Engineer: The starting design is an 84-residue minibinder against a transcriptional regulator from Gammaproteobacteria, possibly a single domain of it.

Target sequence: MKPSEFKAWRKLMKLTQKEAASALGLKSRIIQYYEKGERNGEKFTIPKAIELACYALTLGVDQYSGPDVDKKKLKKK

Starting binder: MKSKDEIQEEFKTFVRVAQRLAEAIIGRLRASRSPRFRRQLKARLEALEEILEEMLAEYGGQVGPEDVRELRALLARIRRARRS

Backbone model:
């Protein structure tokens, strides 16, 4: 995931940098590093785990308790 | 300071990322039978449609006709998926 793509994703989600940090469980300055692509002059890469977390947030999943925890509850009661 | 070329490049990046988001949401919508999850996915498509309409209204006159056409095609796809 490229820095420009992360910034575009955040804006398309209507998130400020602070809100994106909260949604991803990160500090706001890490979001700034992701969007800049560097920290202290060195390349700062968006981890694959963060890329996958962005995918989950895109689908409206902001919390996960493991497989099959709530599947039986999705249709009843 | 953003140049005209920078605005066009950012617009192309937004449209490309928006296409990927829409494809992910629509693909999951087609695969899901959960009424609650389908409602959540349609709400995500509505939010995406709104920001894309704002982008078109604000920047559509500042970018090329092919870029506008691509965004309009994406909006049409999103609108159809919301009705599914």
């Amino acid at each position: 995931m490229k820095p420009s793509e992360f910034k575009a994703w955040r804006k398309l989600m209507k998130l400020t940098q602070k809100e994106a940090a909260s949604a991803l469980g990160l500090k706001s300055r890490i979001i700034q590093y992701y969007e800049k692509g560097e920290r202290n002059g060195e390349k700062f890469t968006i981890p694959k785990a963060i890329e996958l977390a962005c995918y989950a947030l895109t689908l409206g999943v902001d919390q996960y308790s493991g497989p099959d925890v709530d599947k039986k509850k999705l249709k009843k009661k | 300071m953003k140049s005209k070329d920078e605005i066009q490049e950012e617009f192309k990046t937004f449209v490309r990322v928006a296409q990927r988001l829409a494809e992910a949401i629509i693909g999951r919508l087609r695969a899901s039978r959960s009424p609650r999850f389908r409602r959540q996915l349609k709400a995500r498509l509505e939010a995406l449609e709104e920001i894309l309409e704002e982008m078109l209204a604000e920047y559509g006159g500042q970018v090329g006709p092919e870029d506008v056409r691509e965004l309009r095609a994406l909006l049409a796809r999103i609108r159809r998926a919301r009705r599914s």

How does it sit?

Analyst: All structures and changes in binding here are computed, not measured. The binder lays two helices across the target. Its first, including Phe14, Val17, Ala18 and Leu21, covers a patch around the target's Ala8, Trp9 and Leu12, then reaches Tyr55 and Thr58. Its second meets the target's Leu12, Met13, Lys14 and Leu59. Salt bridges join binder Arg20 to target Glu5 and binder Glu50 to target Lys14.

Engineer: With that as the baseline, what does p.Gln8Glu do?

Analyst: Binder Gln8, in the first helix, has no lasting contact with the target. The design comes out level by the score. Glu8 also stays clear, so the added charge probably has nothing to act on. The baseline stands.

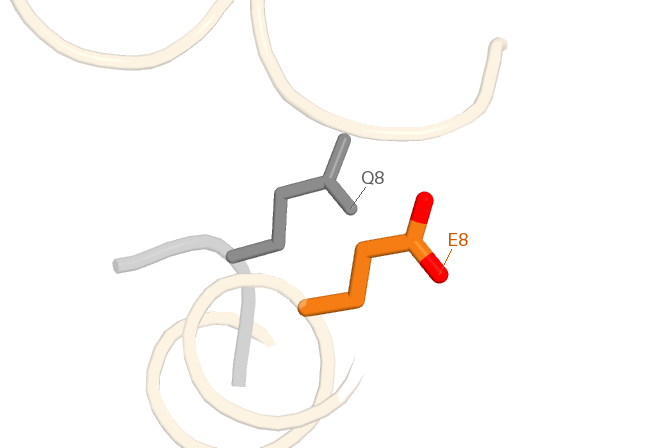
The p.Gln8Glu site, with the old side chain gray, the new one orange and no target residue near enough to appear in blue. The close-ups each come from a single predicted structure, whose polar contacts are dashed; some don't hold up in repeat predictions, and the text doesn't count them.

Engineer: What about p.Leu21Asn?

Analyst: Binder Leu21 rests against the target's Trp9, Leu12 and Thr58. The design is superior by the score and becomes the baseline. Asn21 keeps only Thr58, but binder Phe37 now meets target Val61, and binder Gln40 hydrogen-bonds to the target backbone at Leu59 and Gly60. Losing hydrophobic contact would normally hurt, so the gain may come from the second helix settling differently.

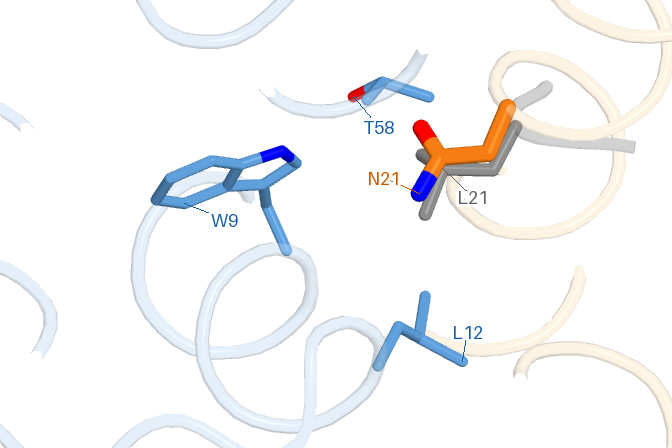
The p.Leu21Asn substitution beside target Trp9, Leu12 and Thr58.

Engineer: And p.Arg28His?

Analyst: Binder Arg28, further along the first helix, leans on target Leu59. By the score, histidine is superior, and it joins Asn21 in the baseline. His28 keeps Leu59 and adds a hydrogen bond to target Tyr55, though binder Phe37 loses Val61. The compact ring probably holds a polar atom where the tyrosine can reach it.

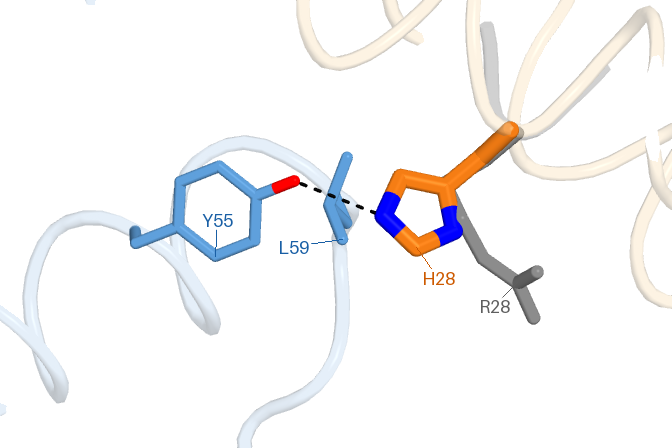
The p.Arg28His substitution with target Tyr55 and Leu59.

Engineer: How does p.Thr13Ala fare?

Analyst: Binder Thr13, in the first helix, touches the target's Ser4 and Glu5. This design is inferior by the score and is set aside. Ala13 only grazes target Ala8, and seems too small to cover the start of the target's helix.

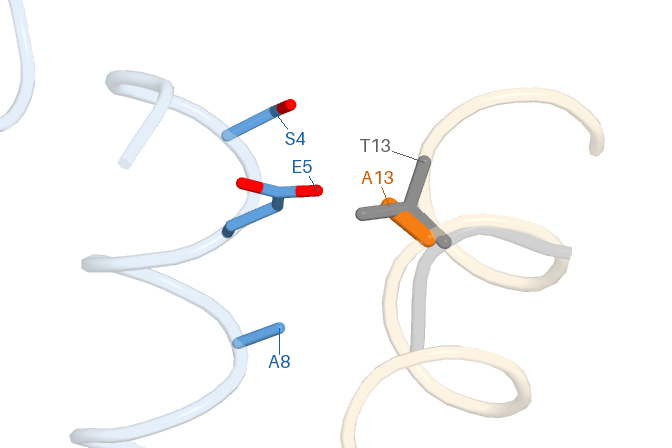
The p.Thr13Ala substitution near target Ser4, Glu5 and Ala8.

Engineer: What happens with p.Ile51Tyr?

Analyst: Binder Ile51, in the second helix, lies against the target's Leu12 and Lys14. The result is far inferior by the score, so isoleucine stays. Tyr51 keeps both neighbors and adds target Lys11. The contacts alone don't explain the drop, but the large ring may crowd this edge of the interface.

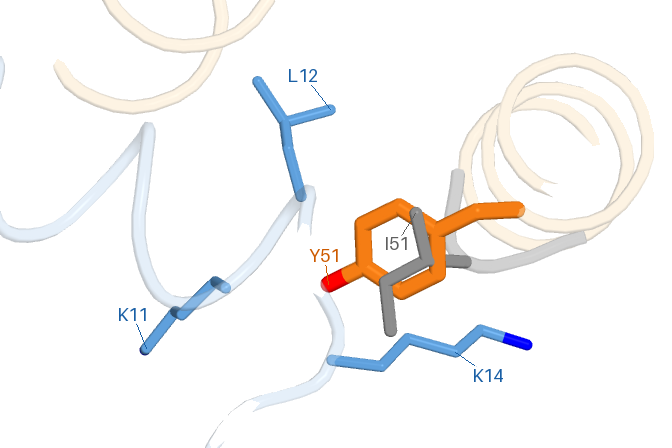
The p.Ile51Tyr substitution with target Lys11, Leu12 and Lys14.

Engineer: What does p.Arg44Pro do?

Analyst: Binder Arg44 extends from the second helix across the target's Met13, Leu59 and Gly60, hydrogen-bonding to the backbone of Thr58. Proline proves inferior by the score and is dropped. It merely brushes the target's Thr58, Leu59 and Gly60. It lacks arginine's reach, cannot donate that bond, and may also distort the binder's helix.

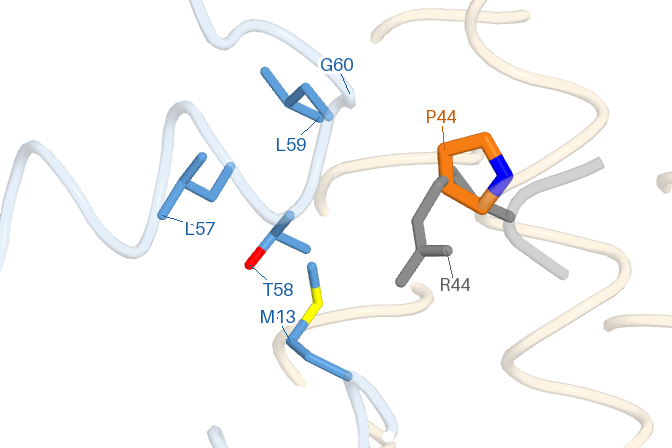
The p.Arg44Pro substitution facing target Met13 and Leu57 through Gly60.

Engineer: How about p.Thr13Ser?

Analyst: The baseline still has Thr13 against the target's Ser4 and Glu5. The serine design is inferior by the score and isn't kept. Ser13 makes only glancing contact with target Ser4 and Ala8, and binder Arg16 loses a salt bridge to Glu5. Since alanine also falls short, a hydroxyl alone seems insufficient, and threonine's extra methyl probably helps fill the space.

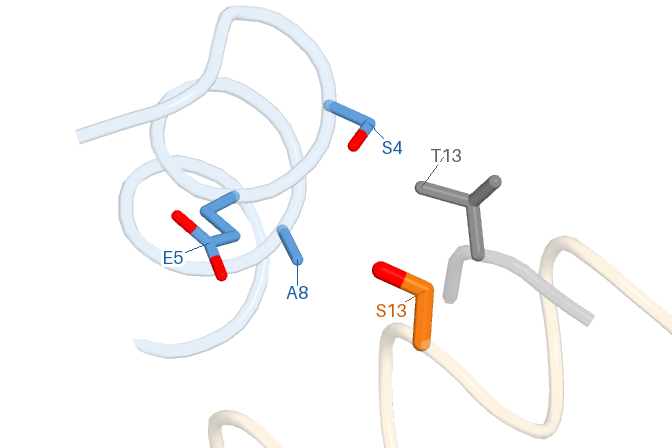
The p.Thr13Ser substitution near target Ser4, Glu5 and Ala8.

Engineer: And p.Leu41Met?

Analyst: Binder Leu41, in the second helix, sits against target Leu59. By the score, the design is inferior, so leucine remains. Met41 still meets Leu59, and binder Arg44 gains a hydrogen bond to the backbone of target Leu57. However, binder Gln40 loses both backbone bonds and its contact with Gly60. Leucine's shape may help hold that neighbor in position.

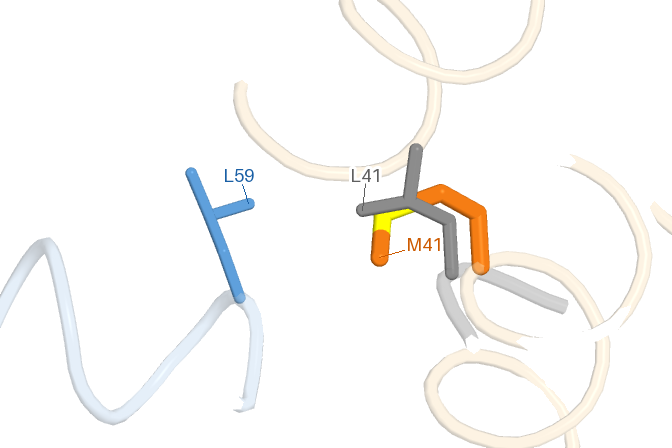
The p.Leu41Met substitution beside target Leu59.

Engineer: What comes of p.Ala24Leu?

Analyst: Binder Ala24, in the first helix, faces target Tyr55. The substitution gives a design inferior by the score, and the baseline holds. Leu24 touches the target's Thr58 and Leu59 as well as Tyr55, yet the wider contact doesn't pay. The helices may already be too close to admit leucine comfortably.

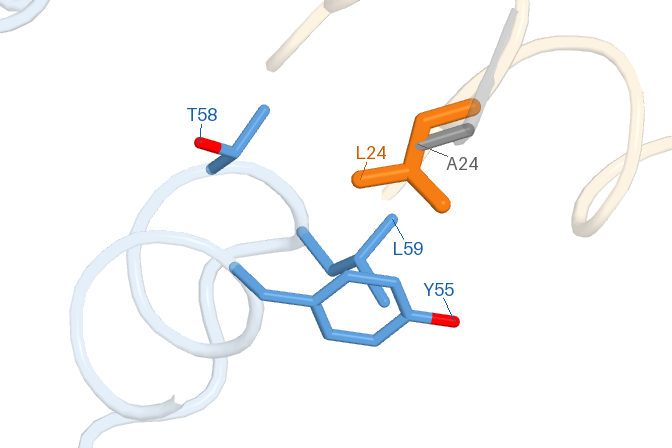
The p.Ala24Leu substitution with target Tyr55, Thr58 and Leu59.

Engineer: What about p.Arg20His?

Analyst: Binder Arg20 forms a salt bridge from the first helix to target Glu5. The design is about even with the baseline by the score, so arginine stays. His20, shorter and mostly uncharged, holds no persistent contact with the target. The bridge apparently contributes little, as is common where water competes for charged groups.

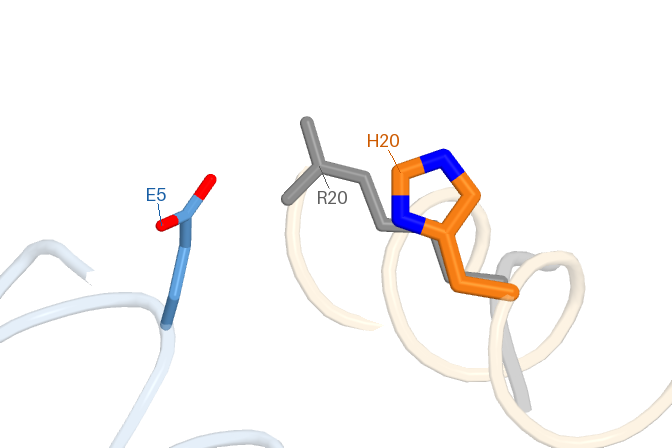
The p.Arg20His substitution near target Glu5.

Engineer: How does p.Arg44Trp do?

Analyst: Binder Arg44 again starts out spanning the target's Met13, Leu59 and Gly60, bonded to the Thr58 backbone. Tryptophan is far inferior by the score and is discarded. The binder has no reliably predicted placement, so there are no new contacts to interpret. Together with proline, this suggests a need for a long, flexible hydrogen-bond donor.

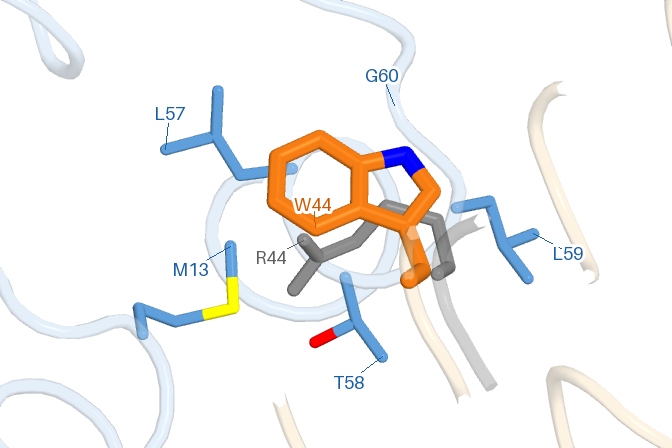
The p.Arg44Trp substitution with target Met13 and Leu57 through Gly60.

Engineer: And p.Ala18Val?

Analyst: Binder Ala18, in the first helix, nestles against target Leu12. By the score, this design is far inferior, and alanine is retained. How the two proteins would fit together becomes uncertain. Valine's two extra methyl groups may simply not fit, and branching next to the backbone also suits a helix less well.

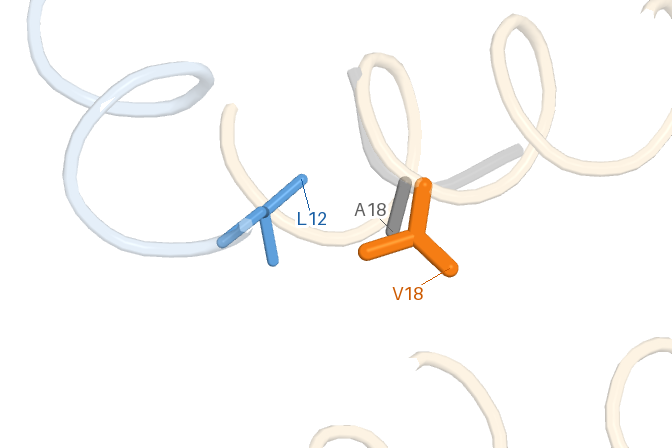
The p.Ala18Val substitution beside target Leu12.

Engineer: What does p.Asn21Met do?

Analyst: Binder Asn21 touches only target Thr58. Methionine is superior by the score, making Met21 with His28 the baseline. Met21 reaches the target's Trp9, Leu12, Met13 and Thr58. Binder Leu48 regains contact with Leu12, while binder Arg20 loses its bridge to Glu5. A flexible, unbranched chain can probably follow this hydrophobic surface in a way the original forked leucine cannot, while covering more of it than asparagine.

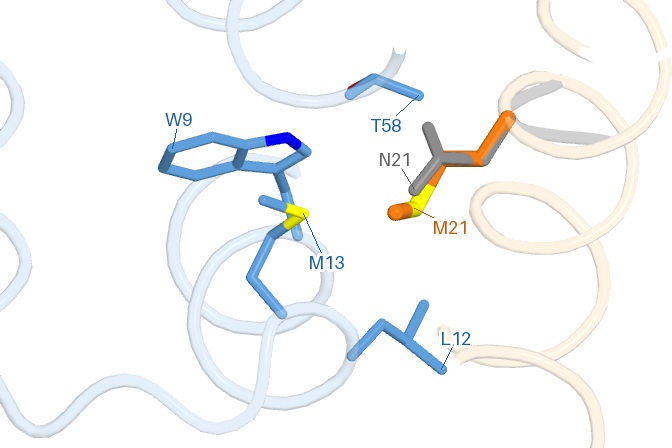
The p.Asn21Met substitution among target Trp9, Leu12, Met13 and Thr58.

Engineer: How about p.Leu48Ser?

Analyst: Binder Leu48 presses on target Leu12 from the second helix. The design is inferior by the score and goes no further. Ser48 scarcely reaches Leu12, and binder Gln40 lets go of the target's Leu59 and Gly60. Target Lys14 gains a contact from binder Ala47 and a salt bridge from binder Glu50, but these apparently don't compensate. Without the hydrophobic support, the helix may shift.

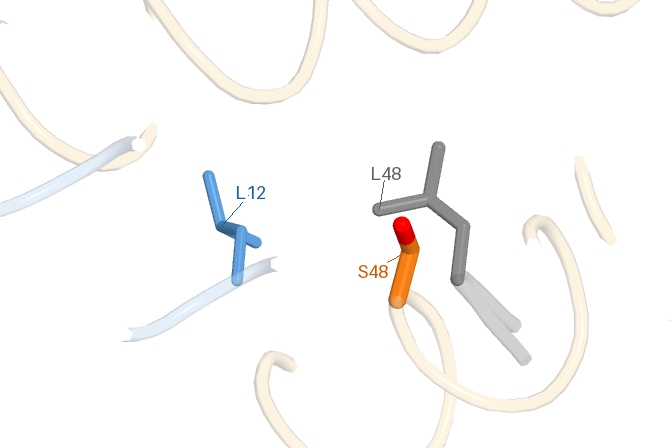
The p.Leu48Ser substitution beside target Leu12.

Engineer: What happens with p.Ile51Ala?

Analyst: Binder Ile51 still adjoins the target's Leu12 and Lys14. The score shows essentially no change, and isoleucine stays. Ala51 keeps both contacts, and binder Glu50 gains a salt bridge to Lys14, perhaps offsetting the lost bulk. Given the tyrosine result, this position seems to tolerate shrinking much better than growing.

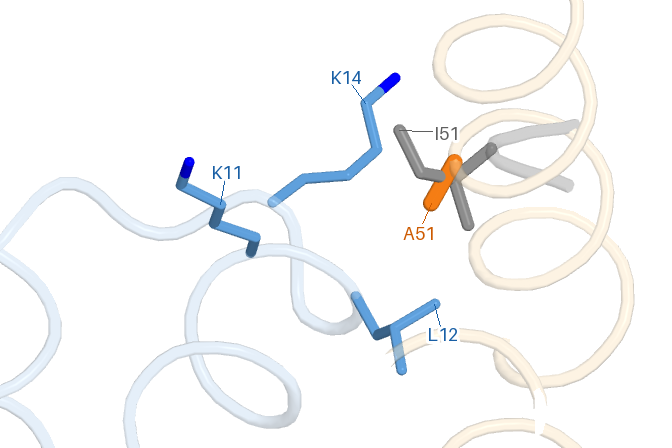
The p.Ile51Ala substitution with target Lys11, Leu12 and Lys14.

Engineer: And p.Phe14Gln?

Analyst: Binder Phe14, in the first helix, covers the target's Ala8, Lys11 and Leu12. The two designs are comparable by the score, so the baseline is unchanged. Gln14 keeps only Ala8, while binder Arg20 recovers its bridge to target Glu5. The ring may matter less than its contacts suggest, or the bridge may make up some of the loss.

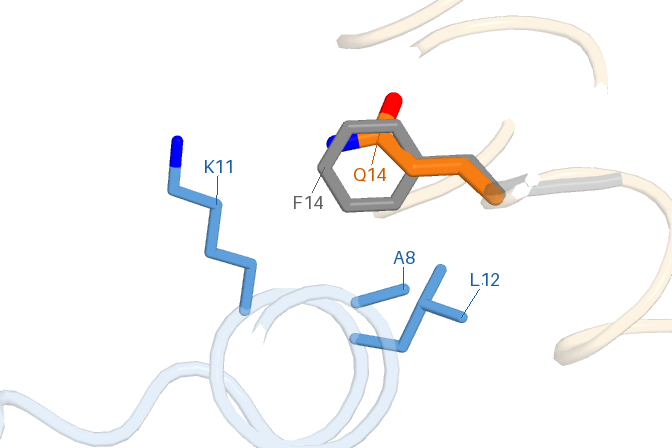
The p.Phe14Gln substitution near target Ala8, Lys11 and Leu12.

Engineer: What does p.Met21Ile do?

Analyst: Binder Met21 lies among the target's Trp9, Leu12, Met13 and Thr58. Isoleucine is far inferior by the score and isn't adopted. Ile21 misses Met13, and binder Arg44 loses the target's Leu59 and Gly60. Both isoleucine and leucine trail methionine, and leucine trails even the smaller, polar asparagine. That suggests shape matters more than hydrophobicity here, with bulky branches perhaps keeping the second helix from settling.

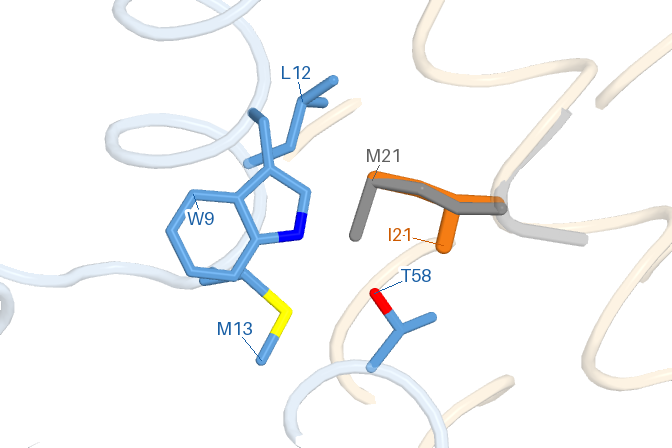
The p.Met21Ile substitution among target Trp9, Leu12, Met13 and Thr58.

Engineer: Which design is best overall?

Analyst: Relative to the start, it is p.Leu21Met + p.Arg28His. It is far superior by the score, and its interface is predicted with confidence.

Final binder: MKSKDEIQEEFKTFVRVAQRMAEAIIGHLRASRSPRFRRQLKARLEALEEILEEMLAEYGGQVGPEDVRELRALLARIRRARRS

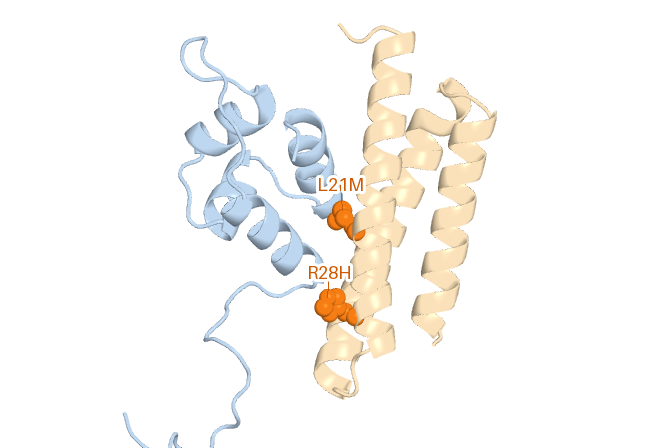
The final complex, with the target pale blue, the binder pale orange and the side chains changed by p.Leu21Met + p.Arg28His as orange spheres.

Engineer: So what does this target want from a binder?

Analyst: The predictions favor close-fitting hydrophobic cover over the target's Trp9, Leu12, Met13 and Thr58. On the binder, that means flexible methionine at 21, leucine at 48 and small alanine at 18. Val17 and Ile25 also contribute contacts, though neither is varied. Threonine at 13 suits the target's Ser4 and Glu5.

Around the target's Tyr55 to Gly60, they favor polar groups that can reach a partner: binder His28 for Tyr55, and binder Arg44 and Gln40 for the backbone. Leucine at 41 and alanine at 24 fit alongside. Binder positions 8, 14 and 20 look more forgiving, and salt bridges at the edges seem secondary.

They disfavor added bulk at binder positions 18, 24 and 51, branched hydrophobic residues at 21, proline or tryptophan at 44, and smaller side chains at 13 and 48. Touching more target residues does not by itself improve predicted binding, especially if the side chain has too little room.